# Fitting a helical minibinder to a STAS domain

The target is a STAS domain-containing protein from Streptomyces. The site poses a mixed chemical problem: greasy patches lie beside polar side chains and two arginines, so a binder must bury oil, satisfy polar groups and answer positive charge on one surface. All structures and binding outcomes here are computed, not measured.

Target sequence: MPDSVSRPTCIVEQYTSEGSWVVVVRGDLDMDTVPALREAMERAASALPVLILDVSEVSFADSTALNLLLRIHQTTTLRIAAAPAQMLRMLEVTGTDQVLNLYPSTEQACAATTR

Starting binder, a 68-residue minibinder: SIEKLKKILDIVKQQSDDAYDIRKYLKEKLGPKSEELGEKVDKFYDEQFDYLDKLKVYLEKKIEEEEQ

Predicted starting complex, target first:
């Protein structure tokens, strides 16, 4: 049972689609919200082979969020859907846009047949 | 409470460990492609380490004060 009552969370929704686990997030991805997100992503990764993170409504993400995404990327097929401009700039500055699997939309991430 | 401070300190330590591991990973993946990109990764993570270290020191001091 998640301990979300006592911790801030950015998670809006989770569902499965065509064998993928989709986690939808909104707002700030930072040290306050990342712990709950990490737990949810790890659970999803243990349940299904493909994890999709819909970041379309993320307003802010920092290095804490980036490190989480890269950590999960090392151990599962992670797809990042609909990254907003601030997040894309952070990824580009660090070169991690060349590492992470980015998709323009959740629909395209769900339909993908490769990384 | 001191218990809350200790939980927050644990989170900060985990973030420091993650940052260290991810910098190494990114340097391995990107550094051979571009020395400039490797330097940008280091600069980005130097700022993160500085922040986390200051926060860790602050939290350790607060916990010590609460235990006295």
């Amino acid at each position: 049972m998640p301990d979300s009552v006592s911790r801030p969370t950015c998670i809006v929704e989770q569902y499965t689609s065509e064998g993928s686990w989709v986690v939808v997030v909104r707002g700030d991805l930072d040290m306050d919200t990342v712990p709950a997100l990490r737990e949810a992503m790890e659970r999803a990764a243990s349940a299904l082979p493909v994890l999709i993170l819909d970041v379309s409504e993320v307003s802010f993400a920092d290095s804490t969020a980036l490190n989480l995404l890269l950590r999960i990327h090392q151990t599962t097929t992670l797809r990042i859907a609909a990254a907003p401009a601030q997040m894309l700039r952070m990824l580009e500055v660090t070169g991690t846009d060349q590492v992470l699997n980015l998709y323009p939309s959740t629909e395209q991430a769900c339909a993908a047949t490769t990384r | 409470s001191i218990e809350k401070l200790k939980k927050i300190l644990d989170i900060v330590k985990q973030q420091s460990d993650d940052a260290y591991d991810i910098r190494k990973y990114l340097k391995e993946k990107l550094g051979p492609k571009s020395e400039e990109l490797g330097e940008k990764v280091d600069k980005f993570y130097d700022e993160q380490f500085d922040y986390l270290d200051k926060l860790k020191v602050y939290l350790e001091k607060k916990i010590e004060e609460e235990e006295q």

On the target, M31, P35, L66, L70, M90 and V99 supply the grease, S63, T64, N67 and Q74 the polar groups, and R38 and R71 the positive charge. Two binder helices cover the site. Helix 1 sets I11 and V12 near M31, D18 and D21 near the arginines, I22 and Y25 over the middle, and L26 and L30 toward T96 and G95. Helix 2 brings F44, Y45 and Q48 to S63, L66, N67 and T94.

## V41→I

According to the prediction, the V41→I variant binds the target better than the parent sequence. Position 41 is on helix 2 of the binder, where valine only grazes the target's T94. Isoleucine makes firm contact with it, probably because the longer side chain fills more space. The replacement is carried forward.

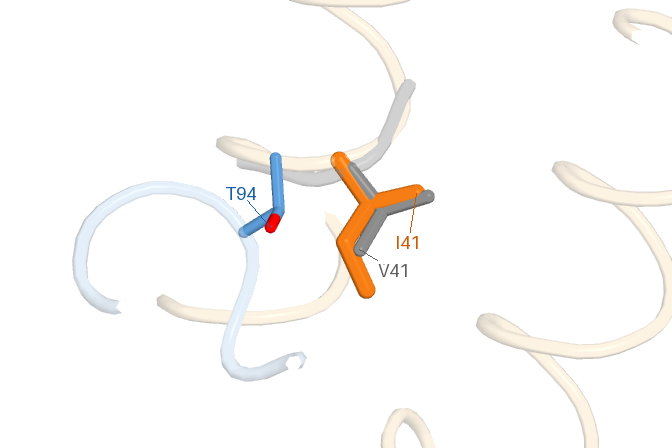
Close-up of V41→I, with the old side chain in gray, the new one in orange and target residue T94 in blue. Each close-up shows one of several predicted models, with close polar atoms joined by dashes; the text counts only contacts that most of the models share.

## D21→E + I41→Y + Q48→S

For the D21→E + I41→Y + Q48→S variant, binding to the target probably deteriorates, and by a wide margin. In the parent sequence, D21 pairs with the target's R71, I41 touches T94, and Q48 hydrogen-bonds to S63 and N67. The model cannot place the variant with confidence, so no new contacts can be read. Serine's shorter reach may contribute, but the three replacements cannot be separated. The parent sequence stays.

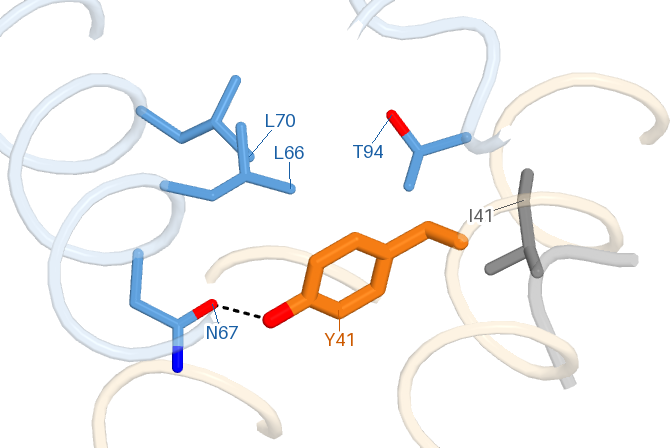
Close-up of I41→Y, with target residues L66, N67, L70 and T94.

## L52→Y

Grafting L52→Y onto the parent sequence leaves its predicted grip on the target about the same. L52 sits on helix 2, at the edge of the interface near the target's M31. Tyrosine lies against M31 and adds a hydrogen bond to T64, while the binder's I11 loses its own contact with M31. The gain and the loss may offset each other. The replacement is not kept.

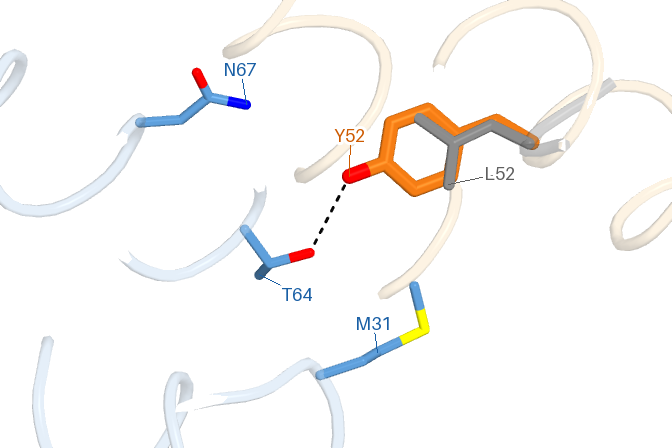
Close-up of L52→Y, with target residues M31, T64 and N67.

## D18→H + Y25→Q + Q48→S

After D18→H + Y25→Q + Q48→S, the binder is predicted to bind far more loosely. In the parent sequence, D18 forms salt bridges with the target's R38 and R71, Y25 covers Q74 and V99, and Q48 bonds to S63 and N67. The variant has no reliable modelled pose. Losing a negative charge opposite two arginines is a plausible cost, though the blame cannot be divided among the three. The parent sequence is unchanged.

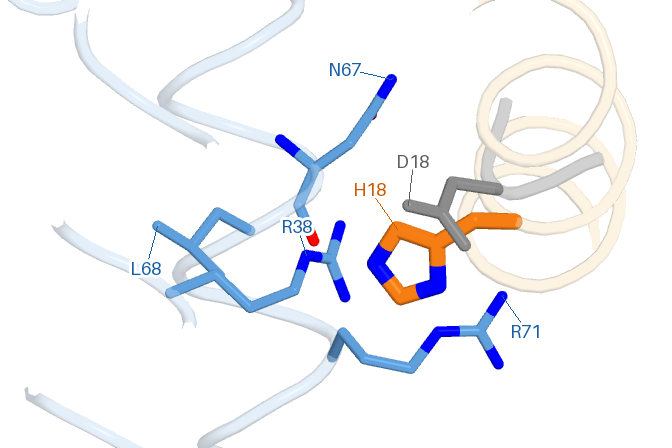
Close-up of D18→H, with the variant laid onto the parent's pose, and target residues R38, N67, L68 and R71.

## D18→N + I41→V + Y45→F

According to the prediction, the D18→N + I41→V + Y45→F variant binds the target far worse than the parent sequence. Asparagine is close to aspartate in size but carries no charge for R38 and R71. Phenylalanine lacks the hydroxyl of Y45, which hydrogen-bonds to the target's N67 in the parent sequence. Valine undoes the earlier V41→I replacement. The pose is again uncertain, so lost polar pairing is only a likely contributor. None of the three is kept.

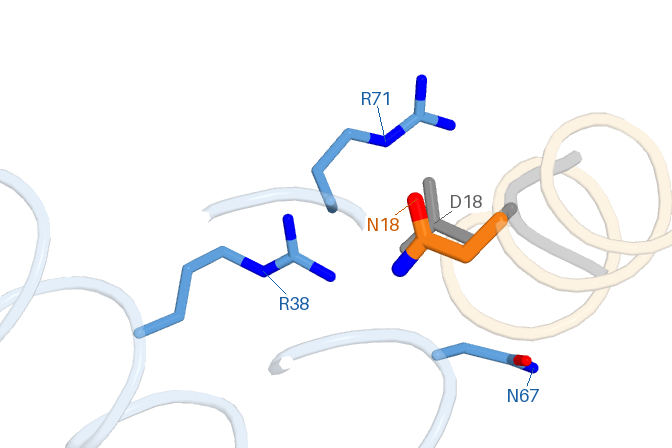
Close-up of D18→N, with the variant laid onto the parent's pose, and target residues R38, N67 and R71.

## Q15→I

For the Q15→I variant, binding to the target probably deteriorates. Q15, on helix 1, rests against the target's T64. Isoleucine touches both T64 and M31, but I11 gives up its contact with M31. The new grease seems partly to replace grease already there, at the price of a polar group beside T64. Q15 stays.

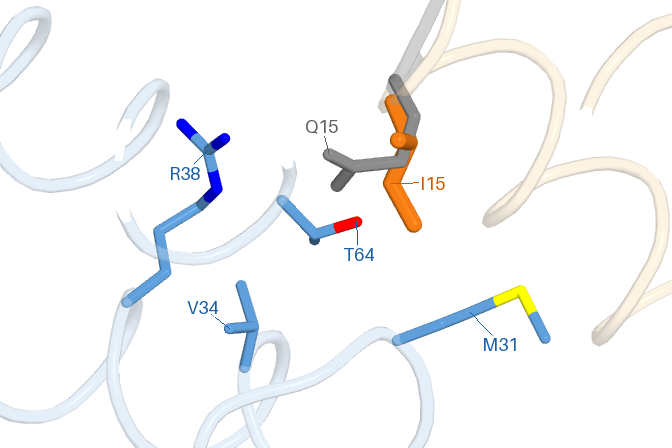
Close-up of Q15→I, with target residues M31, V34, R38 and T64.

## Y51→N

Grafting Y51→N onto the parent sequence leaves its predicted grip on the target about the same. Y51 is on helix 2 and makes only slight contact with the target's M31. Asparagine makes no lasting contact, and elsewhere L30 picks up Q98. So little rests on this side chain that its loss probably costs little. Y51 stays.

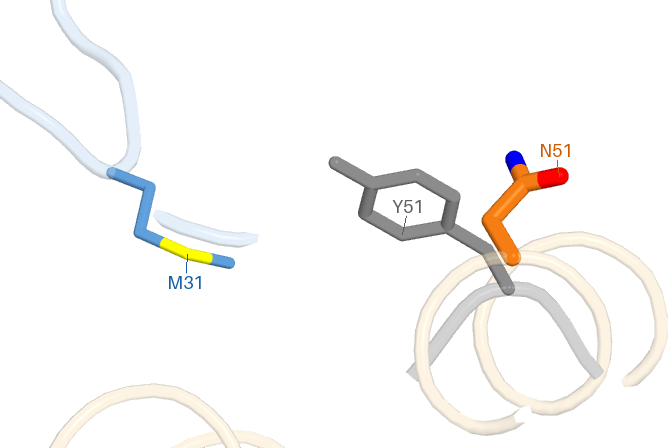
Close-up of Y51→N, with target residue M31.

## Y25→M

After Y25→M, the binder is predicted to bind more loosely. Y25, in the middle of helix 1, lies against the target's Q74 and V99. Methionine shifts to L70 and leaves both of them, and I11 also loses M31. A flexible, narrow chain probably covers this patch less well than a broad aromatic ring. Y25 stays.

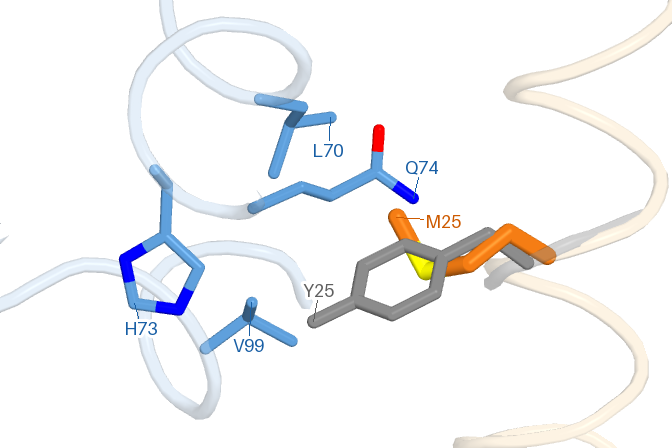
Close-up of Y25→M, with target residues L70, H73, Q74 and V99.

## Q48→N

According to the prediction, the Q48→N variant binds the target worse than the parent sequence. Q48, on helix 2, hydrogen-bonds to both S63 and N67 of the target. Asparagine has the same amide group on a shorter chain; it keeps the bond to S63 but loses the one to N67, and I41 drops its contact with T94. Reach, rather than polarity, appears to be what is missing. Q48 stays.

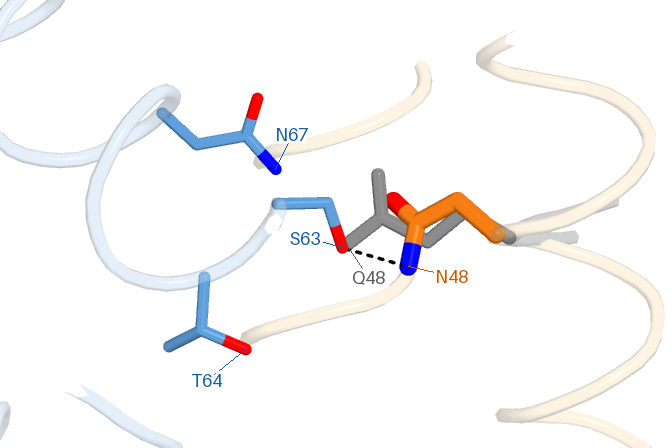
Close-up of Q48→N, with target residues S63, T64 and N67.

## I41→Q

For the I41→Q variant, binding to the target probably deteriorates. Glutamine still touches the target's T94 and even gains a hydrogen bond to its backbone, while I22 gains R71 and I11 loses M31. The extra bond evidently does not pay for itself; burying a polar side chain where a greasy one sat may be the cost. I41 stays.

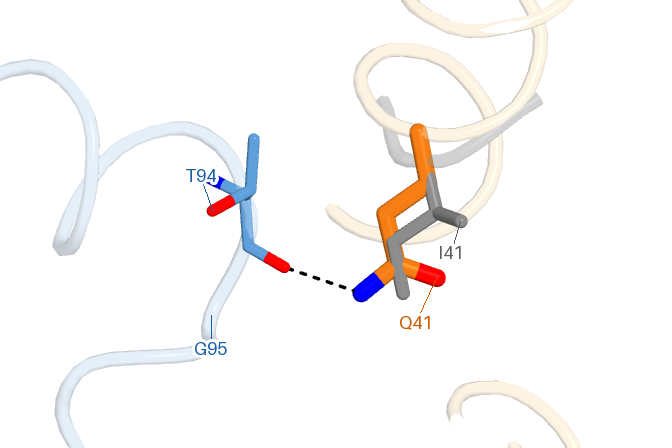
Close-up of I41→Q, with target residues T94 and G95.

## K40→E + L52→E

Grafting K40→E + L52→E onto the parent sequence greatly loosens its predicted grip on the target. K40 sits on helix 2 near the target's V93, and L52 near M31. E40 touches V93 more fully, yet contacts are lost elsewhere: I11 with M31, L26 with T96 and L37 with G95. A negative charge at position 40 also comes near the target's acidic E92, which may repel it. The pair is not resolved into separate effects, and neither is kept.

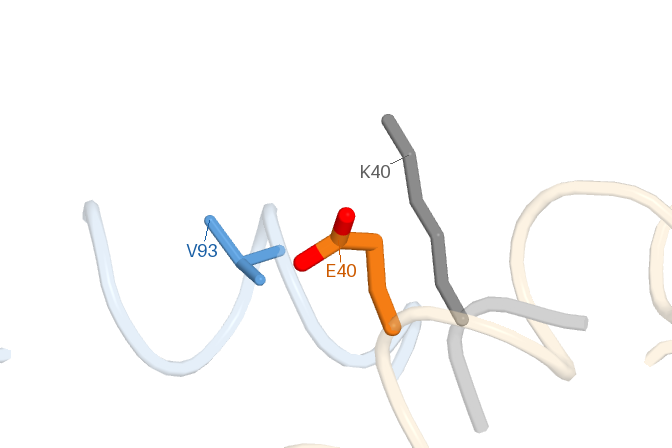
Close-up of K40→E, with target residue V93.

## D18→E + A19→H

After D18→E + A19→H, the binder is predicted to bind more tightly. E18 keeps the salt bridges to the target's R38 and R71 and adds contact with N67. At position 19, next to it on helix 1, alanine hardly meets N67, whereas histidine hydrogen-bonds to both S63 and N67. Preserved charge and new polar contacts offer a reasonable explanation, though the shares are unknown. Both replacements are carried forward.

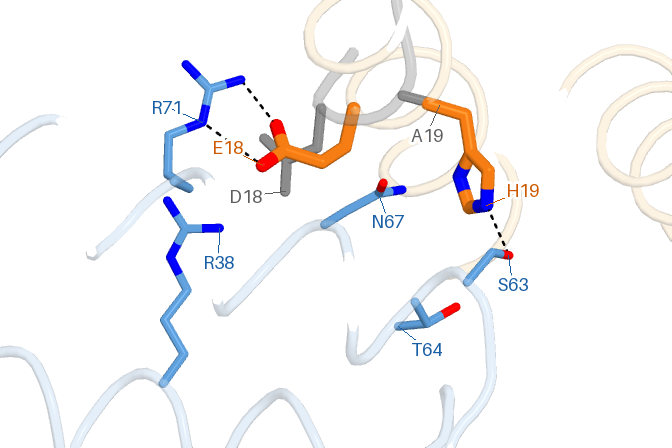
Close-up of D18→E and A19→H, with target residues R38, S63, T64, N67 and R71.

## Q15→S

According to the prediction, the Q15→S variant binds the target about as well as the parent sequence. Serine is much smaller than glutamine and only skims the target's M31 and T64, and E18 loses its salt bridge with R38. The contacts suggest a cost that the prediction does not show; perhaps it is enough that the position stays polar. Q15 is retained.

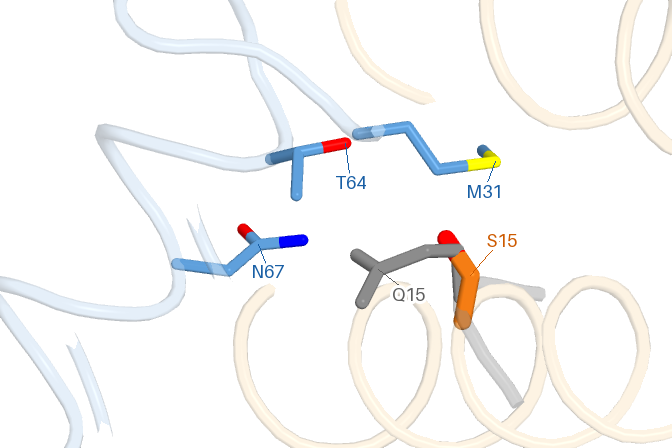
Close-up of Q15→S, with target residues M31, T64 and N67.

## I22→H + Y25→L

For the I22→H + Y25→L variant, binding to the target probably deteriorates sharply. I22 touches the target's N67, L70 and R71, and Y25 covers Q74. The variant's pose is not trustworthy. Histidine is more polar than isoleucine, and leucine lacks the aromatic ring, so either could hurt; the result does not say which. Both original residues stay.

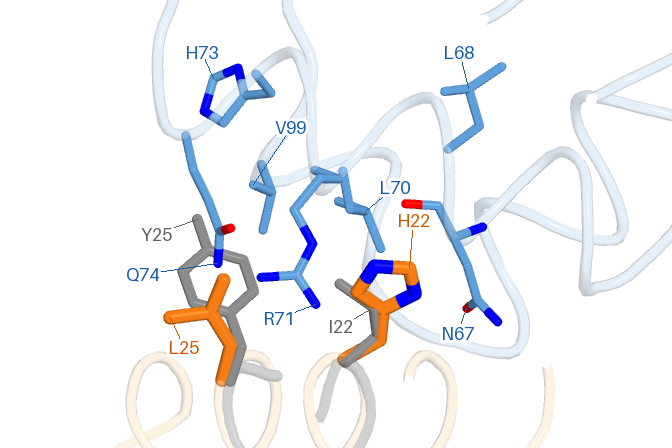
Close-up of I22→H and Y25→L, with the variant laid onto the parent's pose, and target residues N67, L68, L70, R71, H73, Q74 and V99.

## I22→M

Grafting I22→M onto the parent sequence improves its predicted grip on the target. Methionine touches the same three target residues as isoleucine, N67, L70 and R71, while L26 lets go of T96. The contacts do not explain the gain; a longer, more flexible greasy chain may simply fit better here. M22 is carried forward.

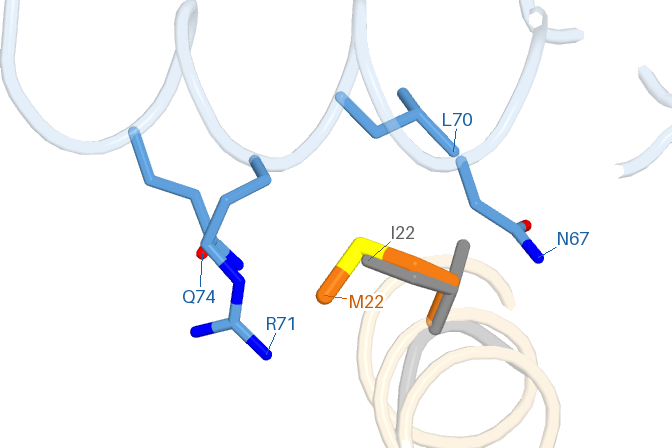
Close-up of I22→M, with target residues N67, L70, R71 and Q74.

## H19→R

After H19→R, the binder is predicted to bind far more loosely. H19 hydrogen-bonds to the target's S63 and N67 and lies against both. With arginine, the model finds no dependable pose. The longer, fully charged side chain probably suits this spot poorly, with the target's own R71 nearby. H19 stays.

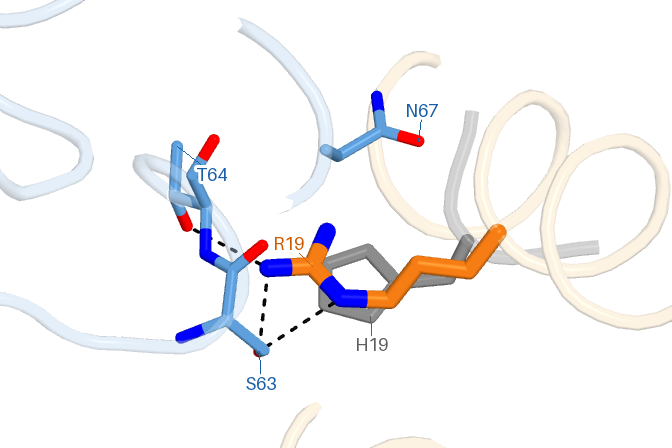
Close-up of H19→R, with target residues S63, T64 and N67.

## L30→K + K40→A + F44→M

According to the prediction, the L30→K + K40→A + F44→M variant binds the target far worse than the parent sequence. L30, near the end of helix 1, covers the target's G95 and V99. F44, on helix 2, lies against S63, L66, M90 and T94, and K40 grazes V93. No pose can be trusted for the variant. Putting charge on a greasy contact and removing an aromatic ring are both plausible costs, but they remain unseparated. All three original residues stay.

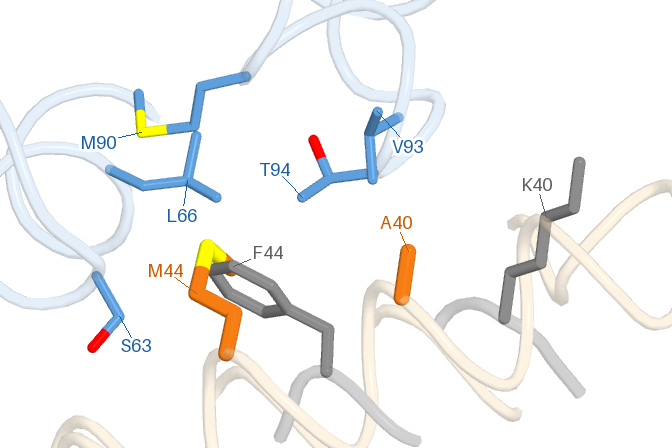
Close-up of F44→M and K40→A, with target residues S63, L66, M90, V93 and T94.

## I11→L + R23→K + K40→R

For the I11→L + R23→K + K40→R variant, binding to the target probably improves. L11 keeps the contact with the target's M31, and position 23 has no steady contact before or after. The visible change is at position 40, where arginine hydrogen-bonds to the backbone of E92 and V93. That makes it the likeliest source of the gain, though no variant isolates it. All three replacements are carried forward.

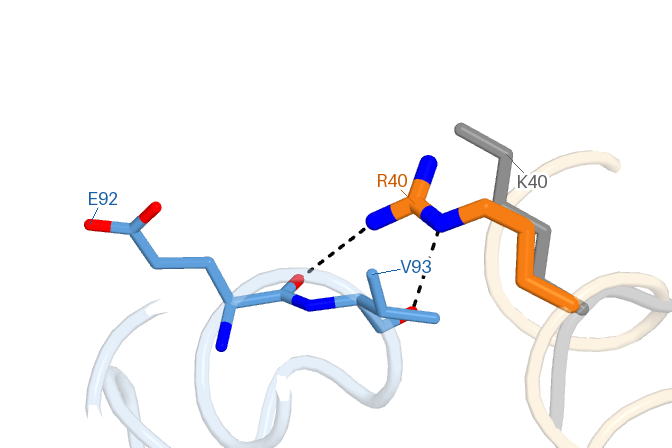
Close-up of K40→R, with target residues E92 and V93.

## The best design

This last variant is the overall best, and it is predicted to bind far better than the starting binder. It combines I11→L, D18→E, A19→H, I22→M, R23→K, K40→R and V41→I.

Final binder: SIEKLKKILDLVKQQSDEHYDMKKYLKEKLGPKSEELGERIDKFYDEQFDYLDKLKVYLEKKIEEEEQ

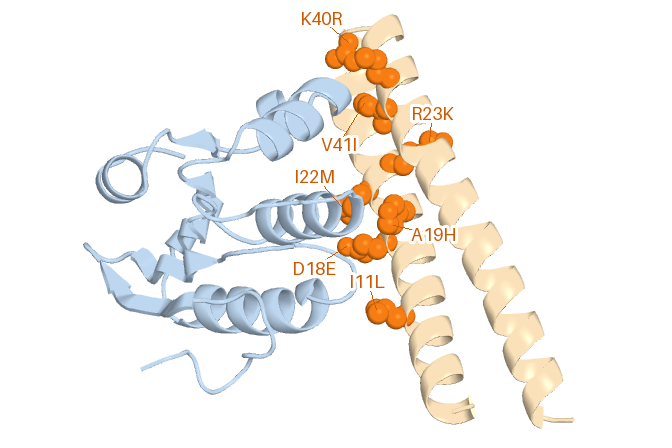
The whole final complex, with the target in pale blue, the binder in pale orange and the side chains that differ from the start as orange spheres.

## What this target wants from a binder

The predictions favor a greasy core flanked by well-placed polar and charged groups. On helix 1, position 22 favors methionine over isoleucine against L70 and R71, and position 25 favors tyrosine over methionine. On helix 2, position 41 favors isoleucine over valine or glutamine beside T94. Keeping L30 and F44 looks prudent, though they are only tested together.

Polar positions reward reach and fit. Glutamine at 48 is favored over the shorter asparagine for S63 and N67, and histidine at 19 is strongly favored over arginine. Y45 probably helps through N67, but its loss is never tested alone.

Charge should complement the target. An acid at position 18 faces R38 and R71, and variants without it fare badly in the predictions, always alongside other replacements. D21 also pairs with R71. At position 40, arginine appears in a favored combination, while glutamate and alanine appear in poor ones.

Positions 51 and 52 seem tolerant at the edge, at least to Y51→N and L52→Y. Position 15 accepts serine but not isoleucine. The predictions advise against adding grease there, shortening Q48, or trading the ring of Y25 for a flexible chain. They also caution that an extra hydrogen bond, as with I41→Q, need not mean a better binder.